# Substitutions in a nanobody modelled against a GpW family protein

The surface covered by the binder combined helices, strands and short loops, with hydrophobic side chains lying among charged ones. It belonged to a GpW family protein from Pseudomonadota, or possibly one domain of it. The binder was a 125-residue nanobody, with binding loops called CDRs.

Target sequence: MATIDERIAALEDAIATGAKKVIFHSGGTRREVEYHSLKDVREALNDLRARKSGRSRTILAALD

Starting nanobody: DVQLVESGGGLVQPGGSLRLSCAASGRTVSDLLTGWFRQAPGKAREFVVAIGPNIRFSDAVSLEGRFTISRDNAKNTVYLQINSLRPEDTAVYYCASPDDYDDDTVYDPEDYDYWGQGTLVTVSS

Here is the predicted structure of the unmutated complex.
Amino acid sequence: MATIDERIAALEDAIATGAKKVIFHSGGTRREVEYHSLKDVREALNDLRARKSGRSRTILAALD
Amino acid sequence: DVQLVESGGGLVQPGGSLRLSCAASGRTVSDLLTGWFRQAPGKAREFVVAIGPNIRFSDAVSLEGRFTISRDNAKNTVYLQINSLRPEDTAVYYCASPDDYDDDTVYDPEDYDYWGQGTLVTVSS
Repeated sequence: MATIDERIAALEDAIATGAKKVIFHSGGTRREVEYHSLKDVREALNDLRARKSGRSRTILAALD
Repeated sequence: DVQLVESGGGLVQPGGSLRLSCAASGRTVSDLLTGWFRQAPGKAREFVVAIGPNIRFSDAVSLEGRFTISRDNAKNTVYLQINSLRPEDTAVYYCASPDDYDDDTVYDPEDYDYWGQGTLVTVSS
């Protein structure tokens, strides 16, 4: 699988260039993901950034 | 729940083409992620392509652009067009759909919840 940093960089590049098709390398394989719109690309990027900054595991674990 | 039924498999010559169908019931394909997997004899089930509401996933290295996924919402059916068939494409082809997904779970058959029974594609020598 591509690292979270590699996925973020690919989505950032797609937004900067106006591209809806994003290419990752995963397990030595070139993978392609095609989004319907740049809005969908931005939403994917925001989700990955939230994952990287540390989803609040403390909040989830504390609520158990 | 969703029910999936594959069809369109058969015996073809190398260089030929087939279109496989994945008919869905219980839910609308426009709201699903639908993936195609294949399993050659003695091999693990492997990802081919997938289509979701606003997204497509593909494996550019292993497929070389020979596999095209599409969706017909009126027929509630997802199609897999296979062109330039090779003997190594011989496999049982399955369509599948997960209850939920993200970009890193669509490639693993263990993350899919609903499966069809499969349709056999044989590419003769």

All structures and binding effects here were predicted by computer, not measured in a laboratory. Residues were numbered sequentially along each chain, without an antibody scheme. Each mutant was made from, and compared with, the best design so far, called the reference. The first reference was the starting nanobody, which had no reliable placement on the target.

## 1. S58R and Y107F

In the variant with S58R and Y107F, the predicted interaction was roughly preserved. Adding a positive charge in CDR2 and removing a hydroxyl in CDR3 left the placement uncertain, and neither substitution was kept.

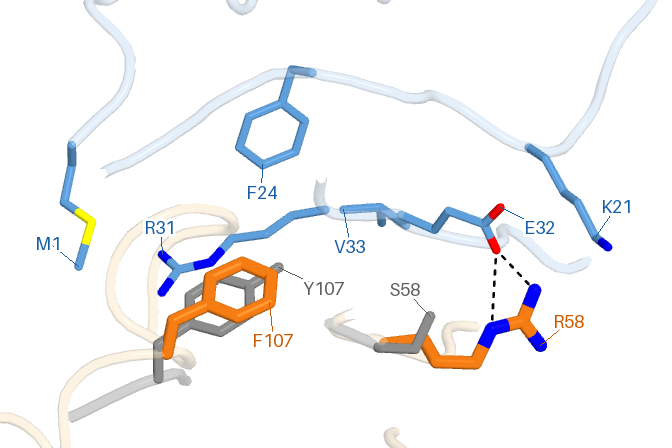
S58R and Y107F near target Phe24, Arg31 and Glu32, with old side chains gray, new ones orange and target residues blue. Dashes in these pictures mark polar contacts in a single prediction; some don't hold up in repeat predictions, and the text doesn't count them.

## 2. N54S and S58F

With N54S and S58F, the nanobody was predicted to bind about as well as the reference. A smaller polar residue and a new aromatic ring in CDR2 produced no dependable contacts, so the reference stayed.

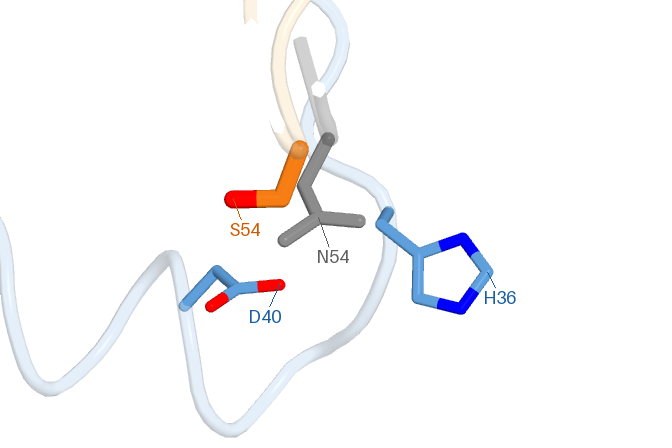
N54S beside target His36 and Asp40.

## 3. F57N

For F57N, predicted binding deteriorated. The rejected mutant exchanged a CDR2 ring for a small amide, but neither structure was certain enough to explain the loss.

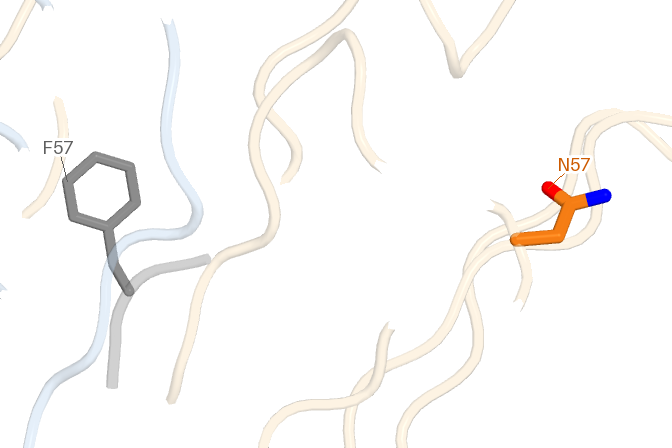
F57N, with the old binder overlaid on the new pose and no target residue close enough to draw.

## 4. F57R

According to the model, F57R likely diminished binding. Again, no trustworthy contacts explained it, although two polar replacements faring worse suggested a preference for a hydrophobic side chain. Phe57 stayed.

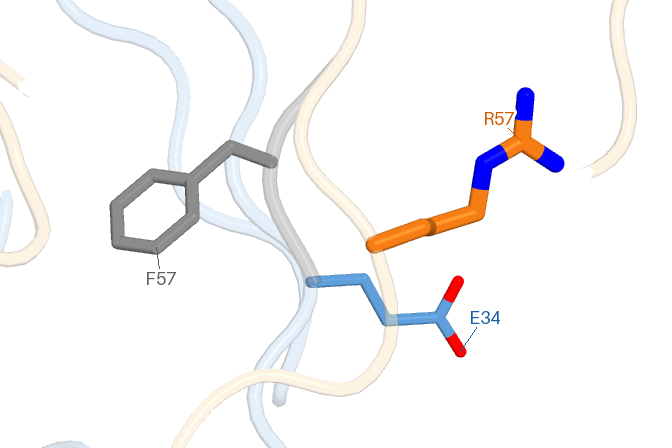
F57R near target Glu34.

## 5. N54V and R56T

N54V with R56T left the modelled interaction about the same. These two branched CDR2 side chains did not settle the nanobody's position and were dropped.

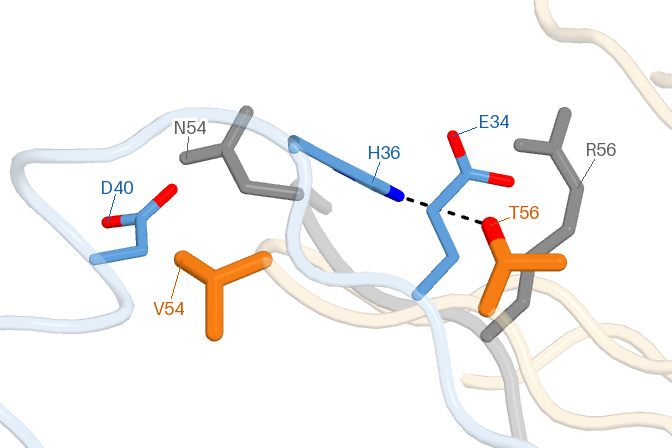
N54V and R56T near target Glu34, His36 and Asp40.

## 6. I55V and Y107F

Carrying I55V and Y107F, the nanobody was predicted to bind more tightly. A credible interface appeared, with Val55 in CDR2 against target Tyr35 and Phe107 in CDR3 against target Arg31. Both became part of the reference. Y107F had brought no gain alongside S58R, but neither substitution was tried alone, so the credit could not be assigned.

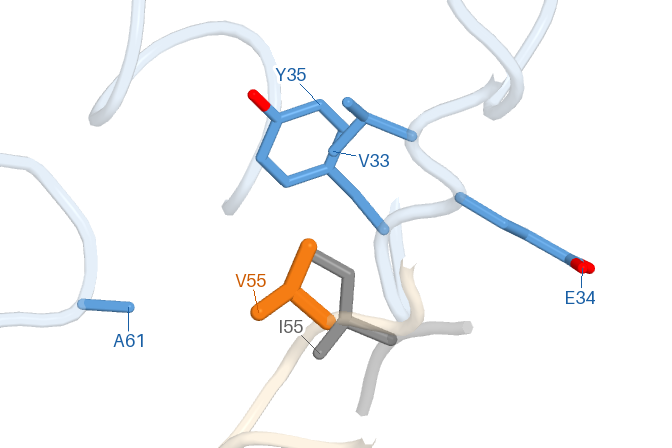
I55V beside target Val33, Glu34 and Tyr35.

## 7. D99L and F107M

With D99L and F107M in CDR3, predicted binding fell sharply. The placement became uncertain again, and the pair was rejected. Phe107 had rested on target Arg31, where flexible methionine might have fitted less well than a flat ring. Asp99 had made no persistent target contact but could have supported the loop.

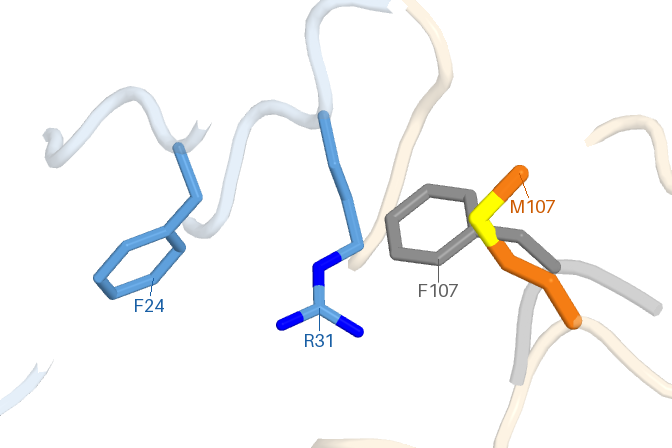
F107M near target Phe24 and Arg31.

## 8. D104F

The model indicated that D104F likely enhanced binding. Asp104 in CDR3 had only grazed target Met1, Ala2, Arg7 and Ser26, whereas Phe104 lay against Arg7. The nanobody shifted, and its Phe107 also reached target Phe24. Better nonpolar packing probably explained the gain, and the mutant became the reference.

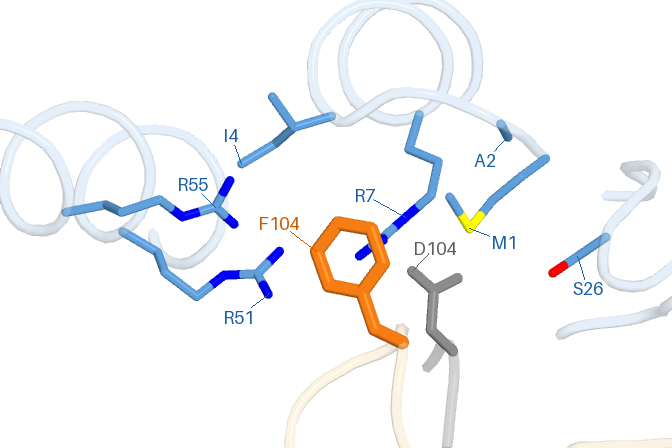
D104F among target Met1, Ala2, Arg7 and Ser26.

## 9. D108E

In the D108E variant, the predicted interaction was greatly strengthened. Asp108 in CDR3 had lacked a stable target contact, while Glu108 formed a salt bridge with target Arg31. One extra methylene apparently brought the same charge within reach. Glu108 was carried forward.

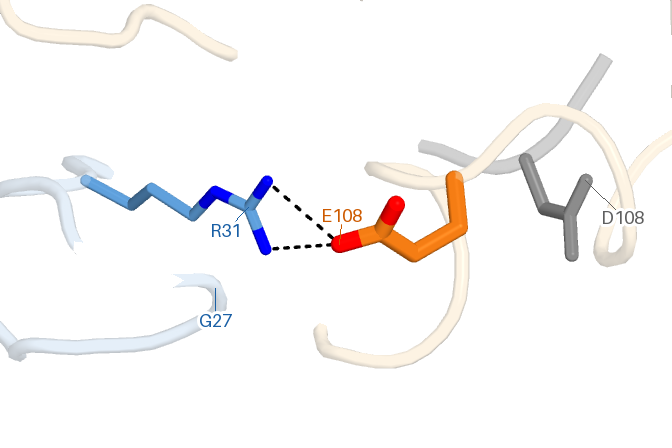
D108E near target Gly27 and Arg31.

## 10. F57G and Y101R

The mutant with F57G and Y101R was predicted to bind far more loosely. Phe57 had covered target Val33, and Tyr101 in CDR3 had made a backbone hydrogen bond to target Arg51. Now no reliable placement remained. Removing the Phe57 ring or putting a positive charge near Arg51 could each have contributed, and both substitutions were discarded.

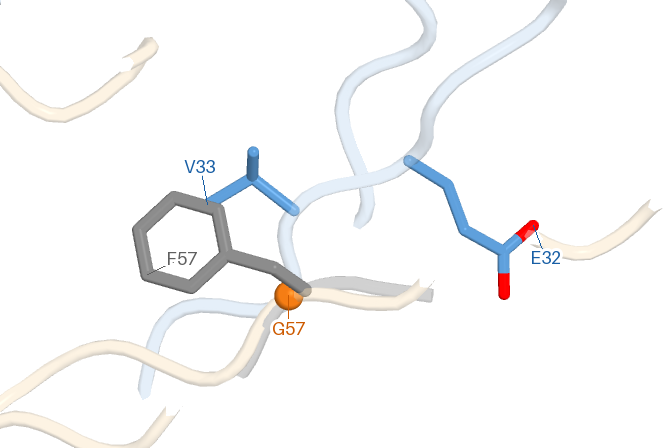
F57G beside target Glu32 and Val33.

## 11. D102E

For D102E, computed binding declined. Asp102 in CDR3 had packed against target Arg7 and Leu48, forming a salt bridge with Arg7. Glu102 bridged both Arg7 and Arg51, but the binder's Asp100 and Tyr101 lost their bonds to Arg51. Phe104 also replaced Phe107 against target Val33. The longer acid seemed to disturb its neighbours, so Asp102 stayed.

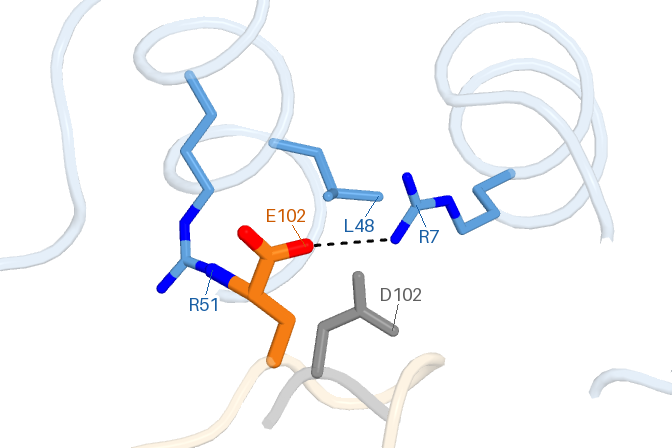
D102E among target Arg7, Leu48 and Arg51.

## 12. F104D

By the model's account, F104D likely reduced binding greatly. In the current reference, Phe104 touched target Met1, Arg7, Leu11, Val22, Phe24 and Leu48. Asp104 retained only the Met1 packing and formed a salt bridge with Arg7. The binder's Asp102 left target Leu48 and took over Arg51 from Asp100 and Tyr101. New charge pairs apparently could not replace the hydrophobic contacts, and Phe104 remained.

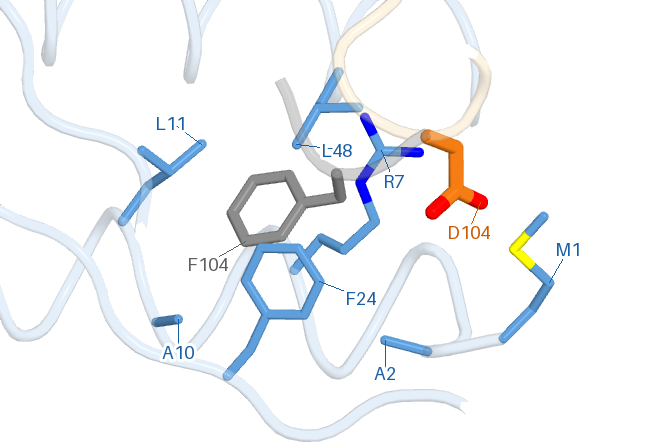
F104D among target Met1, Arg7, Leu11, Phe24 and Leu48.

## 13. S58A and E108K

In the variant with S58A and E108K, the predicted interaction was weakened. Ala58 preserved the backbone hydrogen bond to target Glu32. Lys108, however, lost the salt bridge to target Arg31 and merely brushed Met1, while the binder's Phe107 left target Val33. Charge reversal was the likelier cause, though not isolated. Neither substitution was kept.

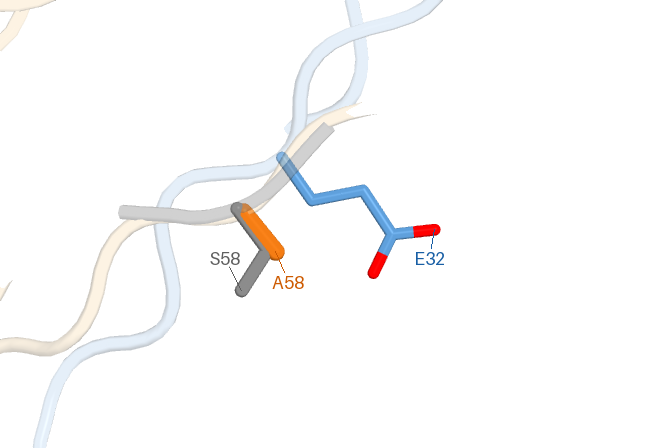
S58A beside target Glu32.

## 14. D103G and E108D

With D103G and E108D, the nanobody was expected to bind much more loosely. Asp103 in CDR3 had packed against and hydrogen-bonded to target Tyr35, whereas glycine made no lasting contact. Asp108 lost the bridge to target Arg31, consistent with its being too short. Both losses could have mattered, and the reference stood.

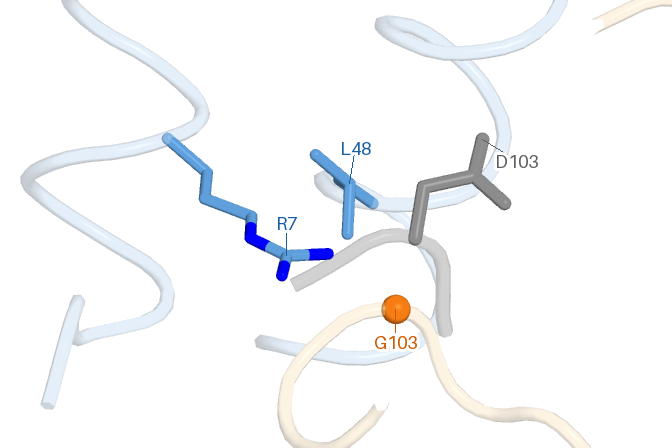
D103G near target Arg7 and Leu48, with the old binder overlaid on the new pose.

## 15. R56T and F104D

For R56T with F104D, predicted binding deteriorated markedly. Thr56 maintained the backbone hydrogen bond to target Glu34. Asp104 hydrogen-bonded to target Ser26 but gave up most of the ring's packing, and the bonds to target Arg51 rearranged as in mutant 12. F104D alone had caused a large drop, so it probably dominated this rejected pair.

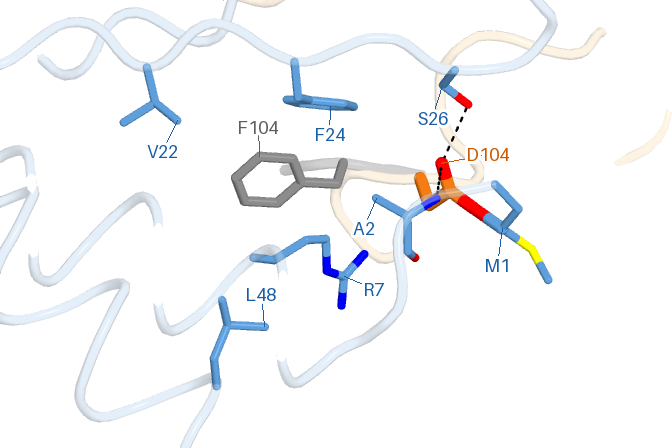
F104D among target Met1, Arg7, Phe24 and Ser26.

## 16. S58D and D103S

The model suggested that S58D with D103S likely enhanced binding. Asp58 retained the backbone bond to target Glu32, and Ser103 kept a hydrogen bond to target Tyr35 while losing the packing there. The binder's framework residue Leu63 newly met target Arg30. These small changes did not clearly explain the gain, but both substitutions entered the reference.

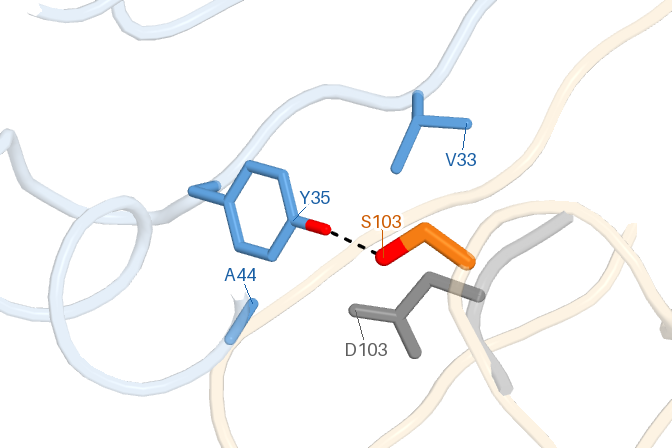
D103S near target Val33, Tyr35 and Ala44.

## 17. V55A and S103F

In the variant with V55A and S103F, the predicted interaction was strengthened. Ala55, like valine, touched target Tyr35. Phe103 traded serine's hydrogen bond for packing against target Arg7, Leu11, Phe24, Val33 and Leu48. Neighbouring Phe104 left target Leu11 and Val22 for Ala2 and Ser26, Phe107 left target Val33, and Asp102 added a salt bridge to target Arg51. Fuller coverage of the hydrophobic patch plausibly helped, although S103F was never tried alone. Both substitutions were kept.

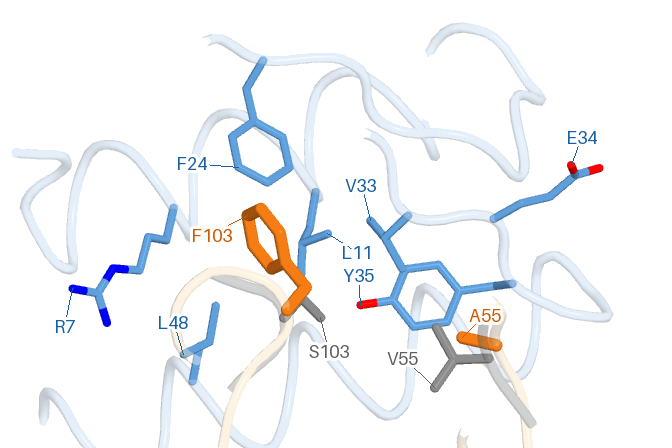
S103F and V55A among target Arg7, Leu11, Phe24, Val33, Tyr35 and Leu48.

## What the target wanted from a binder

Mutant 17 was the best design overall, with a confidently modelled interface and far better predicted binding than the start. It carried I55A, S58D, D103F, D104F, Y107F and D108E.

Final nanobody: DVQLVESGGGLVQPGGSLRLSCAASGRTVSDLLTGWFRQAPGKAREFVVAIGPNARFDDAVSLEGRFTISRDNAKNTVYLQINSLRPEDTAVYYCASPDDYDFFTVFEPEDYDYWGQGTLVTVSS

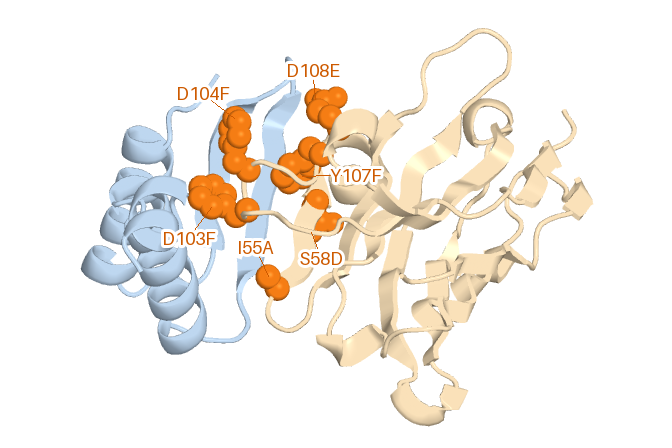
The final complex, with the target pale blue, the binder pale orange and side chains differing from the start as orange spheres.

The predictions favored aromatic side chains in CDR3. Phe103 and Phe104 together covered the patch around target Arg7, Leu11, Phe24 and Leu48, while Phe107 lay against target Phe24 and Arg31. They also favored acids of suitable length facing the target's arginines: Asp100 for Arg51, Asp102 for Arg7 and Arg51, and the longer Glu108 for Arg31.

Binder residues 54, 56, 58 and 60 paired their backbones with target His36, Glu34, Glu32 and Arg30, respectively, and the bonds at 56 and 58 survived side-chain changes. Between them, the models favored a small hydrophobic residue at 55 against target Tyr35 and phenylalanine at 57 against target Val33.

The clearest things to avoid, by these predictions, were polar replacements at binder position 57, a longer acid at 102, aspartate at 104, and a shorter acid or, less certainly, a positive charge at 108.